# Reading a nanobody interface through its mutants

The target is a nucleotidyltransferase domain-containing protein from a Caldilineaceae bacterium, possibly just one domain of it. The binding site lies mostly on helices, with some loop residues alongside.

Target sequence: MTQELLCQCRWPELSDPYNAALKEAVAFILERFEVYGILVCGSIVRGNANPHSDLDIMVLHAQDQRQRLQRFFQGVPTEIFVNPPQSIRSYFQGERNRGRPSTAHMWATGFVVLDRDPLVNVLRREAAEWLQKSPDLPPLALTMDRYFNADEFENALDIVDNDSAMASLLMHHAVFSMVAYYFLARNLNVPRHKEMLARLKAVDPPAGQLVQRFLTEPDLARKFEWGKQVAQTLNGDIGFFEWETELEKVEES

Starting nanobody: QVQLVESGGGLVQAGGSLRLSCAVSGRTSDIRAYGWFRQAPGKEREFVATILVRTGPALYADSVKGRFTISRDTAKNMVFLQMNSLKIEDTALYYCAVLPLFSDRRVYLGDTWNYWGQGTQVTVSS

This is the structural model for those sequences.
């Protein structure tokens, strides 16, 4: 059974130890689960491996249970995500609402190692369709983001003279949240943390340059001045701001 | 930790008023905001109102703005929701919640609020 299924697998071009690691991981998976499909993702598959790179393996099965496993194969850290179709679809939907379509990305772009069921291709097509959808947050959600981003930045300012370390922490967290708000307000997905500055520079070079200046500023007083400009540019305000609903017609009864 | 106990719910006729209370106890130093949420039968939990620990205006959901008022009594560690001009669609279980000083999730979705009360039922009849 397992050996017959291994013969049906297709393998990406990987150097050792990653090639051997993937084959061992798939053999382990086939011994343990009733598998409908296996996909592999991550920097190793994309050819960008480094000493800290791991294998990310998506497993489709029919059971109404899910499991996440972390194992070493040939010394390679490997994450295995075992899911039924309904969980995968739930992740597609829920991740759109957060602006982070990670599961859809992995399913749409992953290398298909094993395909034993039409659902594998159905889910990959669904994933690609989900990736075409922009975040679509209600206006209140965007207003709340601005409101709490501004509050957090103001909290940093309130304590800067009493606890400069905590003020710096709060300010960085506020600026990070404002970058996330910037993307969501424009119906764009929120980039991964490592890519956030590069993506901001790509879509809005002046905003990206401003955030870069903030992040690289060694002097705390100058950093706060850059932070104020970031807040005004990305969030629209650095503290309390005025807002109101549109007029709403009330029903007479 | 933080404990929240809601009270003041009940049955009220449409057009009437209720005042919800939330008693806050425990460690409050890491709280940046208080909020009210509600969950109607068969619906998802939704945001109602929030008020900052720092001085600032309250924020309201559009469906309740102008009718509901959130307030605090800092001396008593109390949070209130004054509900006026109640409508049948305001019928729900109302929760008090706290927002921590640090949050890495968006506050609108409710899952970033880290302590919740048990809820108090508000039922609006015609």
């Amino acid at each position: 059974m397992t050996q017959e299924l291994l013969c049906q697998c297709r393998w990406p071009e990987l150097s050792d130890p990653y090639n051997a690691a993937l084959k061992e991981a798939v053999a382990f998976i086939l011994e343990r689960f009733e598998v409908y499909g296996i996909l592999v993702c991550g920097s190793i598959v994309r050819g960008n491996a480094n000493p800290h790179s791991d294998l990310d393996i998506m497993v489709l099965h029919a059971q109404d249970q899910r499991q996440r496993l972390q194992r070493f194969f040939q010394g390679v850290p490997t994450e295995i995500f075992v899911n039924p179709p309904q969980s995968i679809r739930s992740y597609f939907q829920g991740e759109r609402n957060r602006g982070r379509p990670s599961t859809a990305h992995m399913w749409a772009t992953g290398f298909v190692v094993l395909d034993r069921d039409p659902l594998v291709n159905v889910l990959r097509r669904e994933a690609a369709e989900w990736l075409q959808k922009s975040p679509d947050l209600p206006p209140l959600a965007l207003t709340m983001d601005r409101y709490f981003n501004a509050d957090e930045f103001e909290n940093a300012l309130d304590i800067v003279d009493n606890d400069s370390a905590m003020a710096s922490l709060l300010m960085h967290h506020a600026v990070f949240s404002m970058v996330a708000y910037y993307f969501l307000a424009r119906n764009l997905n929120v980039p991964r943390h490592k890519e956030m500055l590069a993506r901001l520079k790509a879509v809005d070079p002046p905003a990206g340059q401003l955030v870069q200046r903030f992040l690289t500023e060694p002097d705390l007083a100058r950093k706060f001045e850059w932070g104020k400009q970031v807040a005004q540019t990305l969030n629209g305000d650095i503290g309390f701001f005025e807002w109101e609903t549109e007029l709403e017609k009330v029903e007479e009864s | 930790q933080v404990q929240l106990v809601e009270s003041g719910g009940g049955l009220v006729q449409a057009g009437g008023s209720l005042r919800l209370s939330c008693a806050v106890s425990g460690r409050t130093s890491d709280i940046r905001a208080y909020g009210w949420f509600r969950q109607a039968p068969g619906k998802e939990r939704e945001f109602v109102a929030t008020i900052l620990v720092r001085t600032g205006p309250a924020l309201y959901a559009d469906s309740v703005k102008g009718r509901f008022t959130i307030s605090r009594d800092t001396a008593k560690n109390m949070v209130f929701l004054q509900m006026n001009s109640l409508k049948i669609e305001d019928t729900a279980l109302y929760y008090c919640a706290v927002l921590p000083l640090f949050s890495d999730r968006r506050v609108y979705l409710g899952d970033t609020w880290n302590y919740w009360g048990q809820g108090t039922q508000v039922t609006v009849s015609s």

All structures and binding effects here are computed rather than measured, and may be mistaken. Residues are numbered sequentially along each chain, not by an antibody scheme. Every mutation is made in the binder, and each mutant is compared with the working design, the best one so far.

## Contacts along CDR2 and CDR3

In CDR2, Leu59 packs against the target's Met144 and Tyr147. What does Leu59→His do?

The mutant is a far poorer predicted binder, and no reliable pose emerges. A polar ring probably suits this greasy surface less well than leucine.

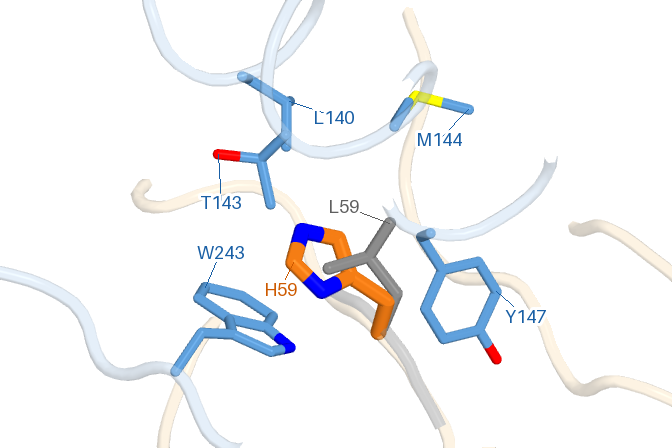
Leu59→His, overlaid on the earlier pose near target Met144 and Tyr147, with the old side chain gray, the new one orange and target residues blue. Only one of the repeated predictions is pictured each time, with dashes for its possible hydrogen bonds; a bond that most other predictions lack is treated as absent in the text.

Phe102 in CDR3 lies against target Met166, Leu169, Leu170 and His173. How does Phe102→Gly fare?

Computed binding goes down, and the nanobody's placement becomes uncertain. Glycine likely leaves this mostly hydrophobic patch uncovered and may also loosen the loop.

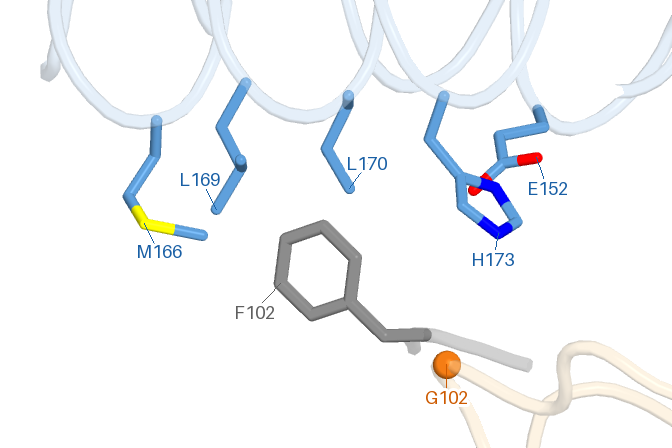
Phe102→Gly beside target Met166, Leu169, Leu170 and His173.

What happens when Leu59→Ser puts a small side chain against the target's Met144 and Tyr147?

This is expected to reduce affinity sharply, with no dependable pose. Since a large and a small polar residue both fare badly, the position seems to need nonpolar packing.

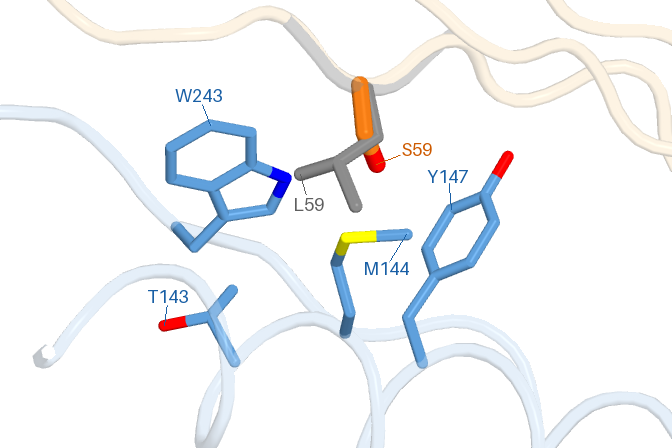
Leu59→Ser, overlaid on the earlier pose near target Met144 and Tyr147.

The CDR3 residue Leu109 rests on target Arg98. What follows from Leu109→His?

The mutant is far inferior by the score and cannot be placed with confidence. Leucine may pack along arginine's aliphatic stem better than histidine can, though one contact hardly explains so large a loss.

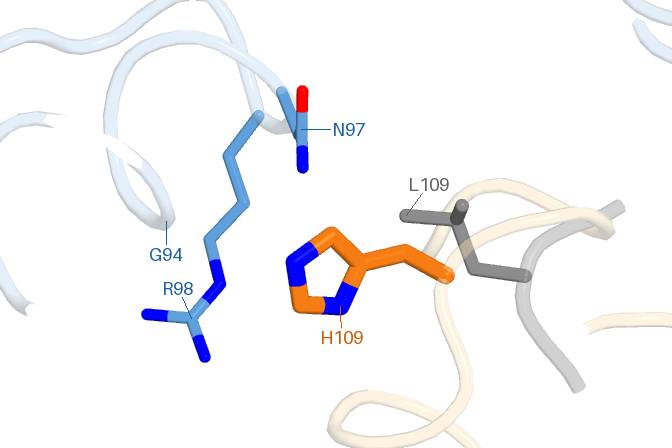
Leu109→His near target Asn97 and Arg98.

Thr50 in CDR2 touches the target's Tyr147 and Phe148. What is the effect of the longer side chain in Thr50→Met?

It is predicted to diminish binding greatly, and no trustworthy pose is found. Methionine often pairs well with aromatic rings, so a shortage of room is a plausible cause.

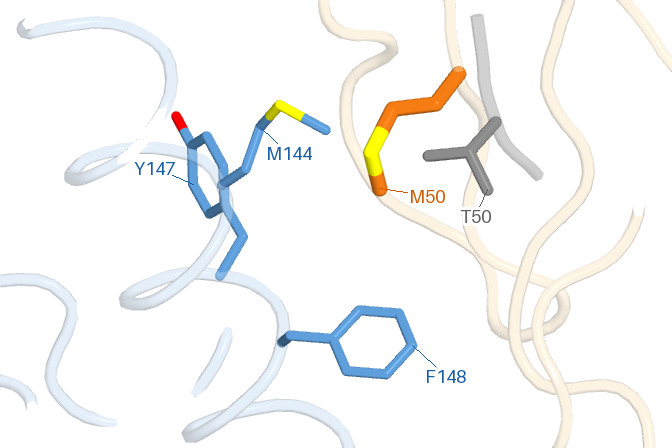
Thr50→Met beside target Met144, Tyr147 and Phe148.

## Around the target's Phe148

Arg32 in CDR1 hydrogen-bonds to the backbone of target Phe148, packs on Phe148 and Glu152, and forms a salt bridge with Asp151. How does Arg32→Ser compare?

Computed binding goes down steeply, leaving the pose unresolved. Serine is probably too short to reach these partners.

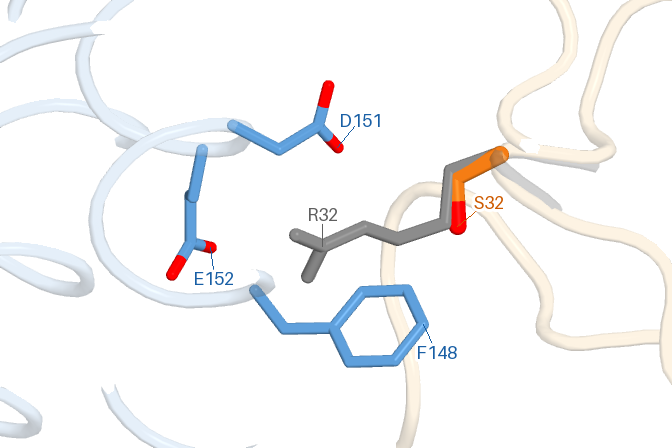
Arg32→Ser, overlaid on the earlier pose near target Phe148, Asp151 and Glu152.

Val107 in CDR3 packs against target Met144 and Phe148. What comes of trimming it with Val107→Ala?

This mutant is a better predicted binder and becomes the working design. Ala107 keeps only the Phe148 contact, while the binder's Arg54 gains packing on target Asn155. The smaller side chain may let the nanobody settle more comfortably, though the contacts do not establish this.

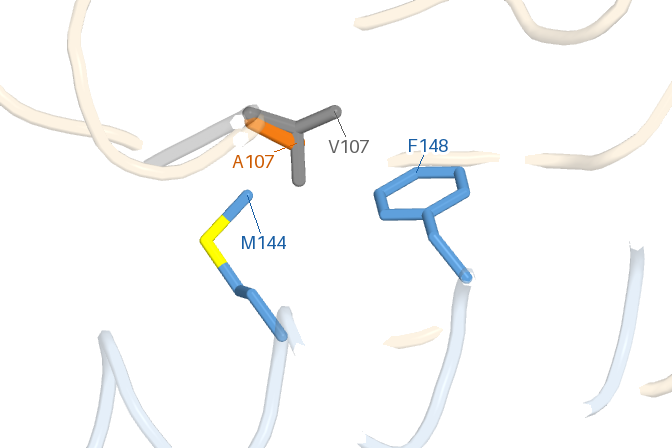
Val107→Ala beside target Met144 and Phe148.

Leu99, also in CDR3, leans on the same target ring, Phe148. What does the shortening in Leu99→Val do?

It is expected to reduce affinity greatly. Val99 only grazes Phe148, the pose shifts, and the binder's Thr50 loses the ring too. Among other rearrangements, the binder's Arg54 gains a salt bridge to target Glu154, which apparently cannot compensate. Leucine's reach seems to matter.

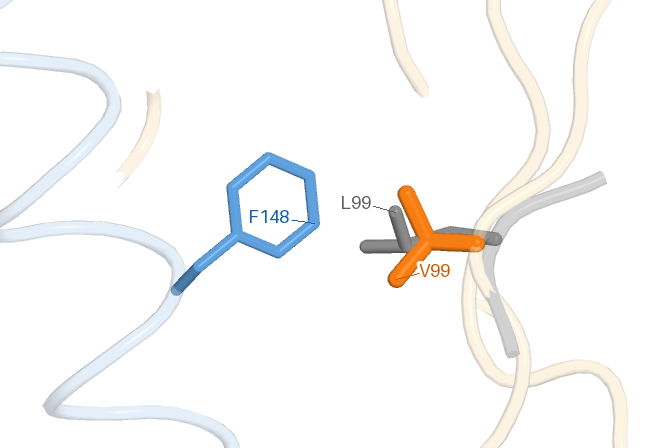
Leu99→Val next to target Phe148.

In CDR2, Leu52 contacts target Tyr147, Phe148 and Asp151. How does the design respond to Leu52→Pro?

It becomes a much poorer predicted binder with no convincing pose. Proline reaches less far and restricts the backbone, so lost packing, a distorted loop or both could be responsible.

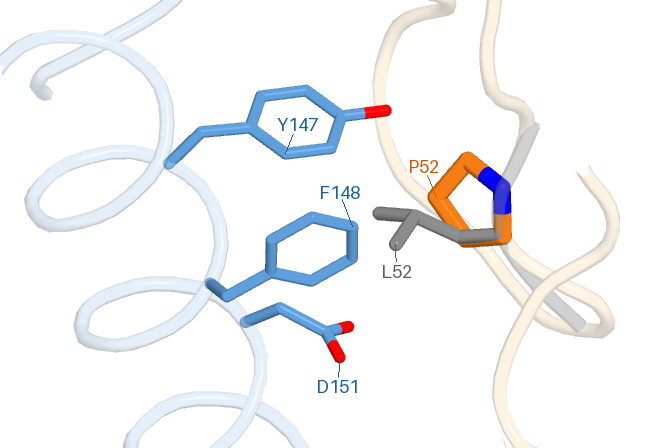
Leu52→Pro, overlaid on the earlier pose near target Tyr147, Phe148 and Asp151.

In the working design, Arg32 still packs on target Phe148, bonds to its backbone and pairs with Asp151. What does Arg32→Gln change?

The mutation is predicted to boost binding, and it joins Ala107 in the working design. Gln32 keeps both Phe148 interactions and replaces the salt bridge with a hydrogen bond to Asp151. Set beside serine, this suggests that reach and hydrogen bonding matter more here than charge.

Changes elsewhere may contribute. The binder's Arg54, Leu59 and Leu101 gain contacts with target Glu154, Thr143 and Asn155, respectively. Its Arg105 no longer sits near the like-charged target Arg98, although its Arg106 loses packing on target Asp145.

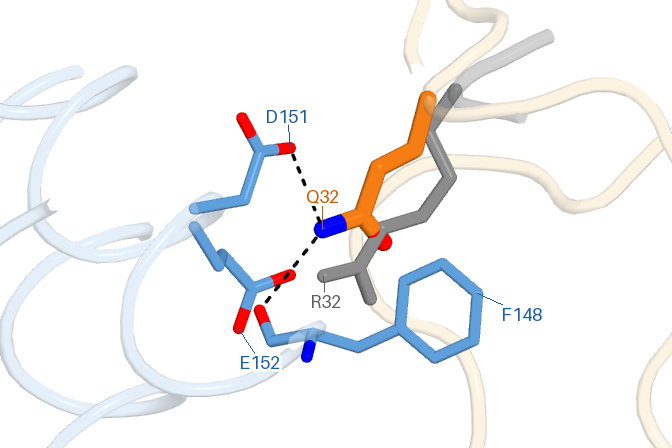
Arg32→Gln beside target Phe148, Asp151 and Glu152.

## CDR3 and the target's acidic patch

Thr112 in CDR3 makes no lasting contact with the target. Does Thr112→Ser matter?

Computed binding is essentially unchanged, and the working design keeps threonine. Ser112 has no steady partner either, so the missing methyl group probably had little role in binding.

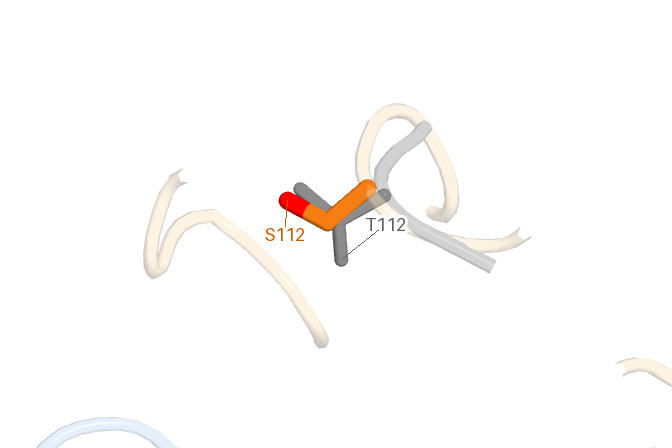
Thr112→Ser, with no target residue near enough to be drawn.

Tyr108 in CDR3 covers target Pro138, Leu140, Ala141 and Met144. What happens when Tyr108→Phe removes its hydroxyl?

The two designs are about level by the score, so tyrosine stays. Phe108 touches the same residues, suggesting that the ring does the work on this nonpolar surface.

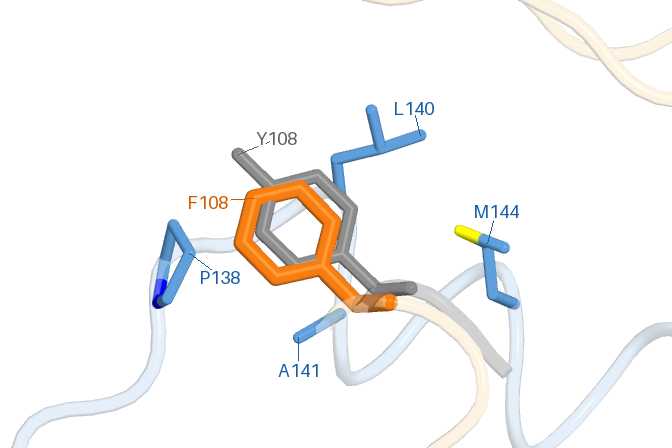
Tyr108→Phe against target Pro138, Leu140, Ala141 and Met144.

Arg54 in CDR2 forms salt bridges with target Asp151, Glu154 and Asp158, and packs on Glu154 and Asn155. How does Arg54→Met fare?

It is predicted to diminish binding severely, and the pose is no longer well defined. Methionine is long and flexible but uncharged, so it likely leaves this acidic cluster without a partner.

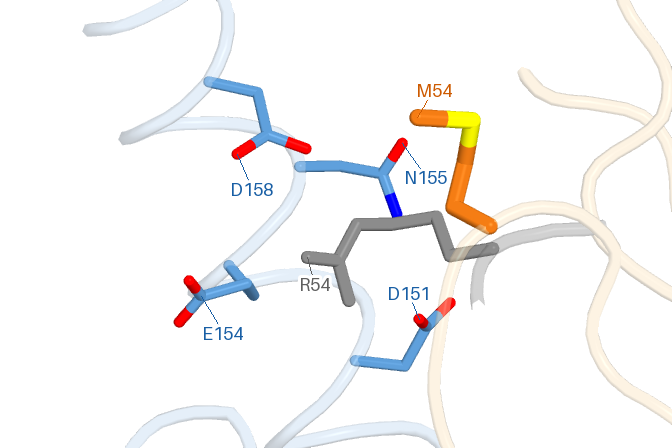
Arg54→Met, overlaid on the earlier pose near target Asp151, Glu154, Asn155 and Asp158.

What does Leu99→Gly do, removing a side chain that packs on target Phe148?

The result is far inferior by the score, with no credible placement on the target. As with valine, the likely problem is lost packing on the ring, perhaps compounded by a more flexible loop.

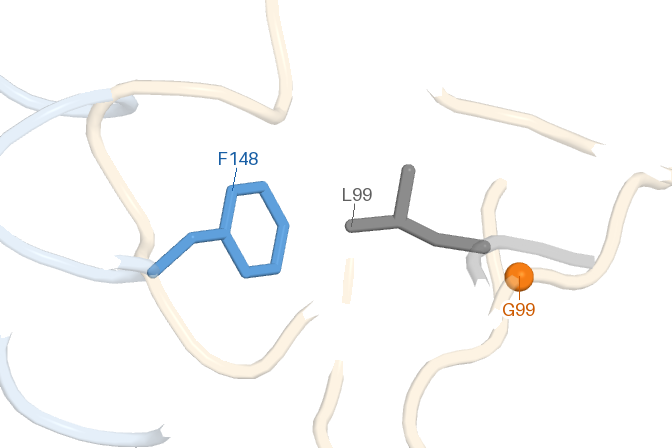
Leu99→Gly, overlaid on the earlier pose near target Phe148.

Arg105 in CDR3 packs on target Asp145 and Ala180 but sits near another positive charge, target Arg100. What is the net effect of Arg105→Ser?

Expected affinity hardly moves, and the mutation is not kept. Ser105 has no steady target contact, and the binder's Arg54 loses its salt bridge to target Glu154. Relief from repulsion may roughly offset the lost contacts.

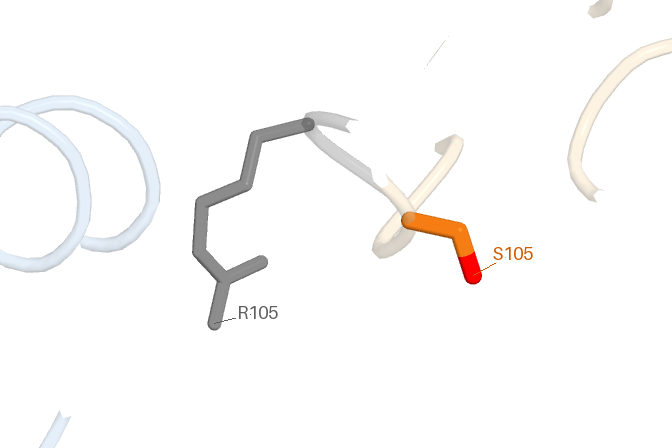
Arg105→Ser, with the old binder overlaid on the new pose and no target residue near enough to be drawn.

Phe102 packs on target Met166, Leu169, Leu170 and His173, while its backbone hydrogen-bonds to Glu152 and His173. How does Phe102→Met compare?

It is about as good a predicted binder, so phenylalanine remains. Met102 keeps the backbone bonds and all the packing except that on Met166, while the binder's Leu101 loses target Leu170. Together with the glycine mutant, this suggests a need for hydrophobic bulk, aromatic or not.

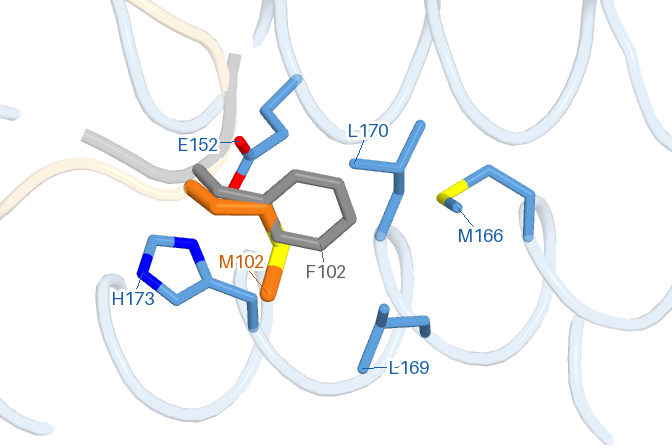
Phe102→Met beside target Glu152, Met166, Leu169, Leu170 and His173.

## The whole interface

The best design carries Arg32→Gln/Val107→Ala. It is a far better predicted binder than the starting nanobody, though confidence in its modelled interface is only moderate.

Final sequence: QVQLVESGGGLVQAGGSLRLSCAVSGRTSDIQAYGWFRQAPGKEREFVATILVRTGPALYADSVKGRFTISRDTAKNMVFLQMNSLKIEDTALYYCAVLPLFSDRRAYLGDTWNYWGQGTQVTVSS

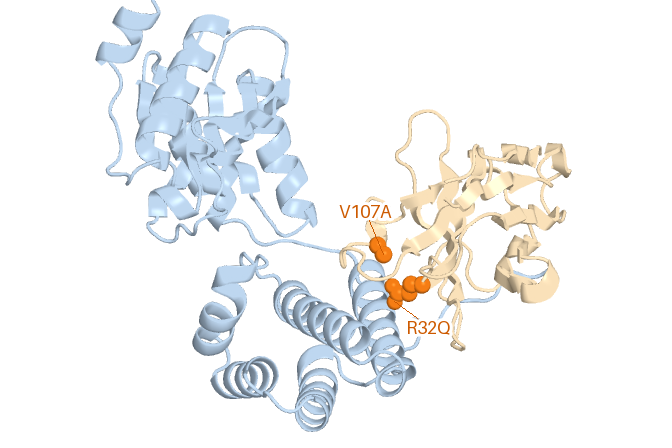
The final complex, with the target pale blue, the binder pale orange and the mutated Gln32 and Ala107 side chains as orange spheres.

What does this target want from a binder? The predictions favor closely fitted packing around its Met144, Tyr147 and Phe148. On the binder, that means leucine at 52, 59 and 99, with compact side chains at Thr50 and Ala107. They also favor hydrophobic bulk at binder position 102, a ring at 108 (though only rings were tried), and Leu109 against target Arg98.

On the acidic side of the site, the predictions favor the binder's Arg54 facing target Asp151, Glu154 and Asp158. At binder position 32 they favor glutamine, which hydrogen-bonds to target Asp151 and the Phe148 backbone without needing a charge. Binder positions 105 and 112 both tolerate serine.

The changes to avoid in the binder, by these predictions, are polar replacements at 59, histidine at 109, methionine at 50, proline at 52, loss of the charge at 54, and side chains too short to reach the target at 32, 99 or 102.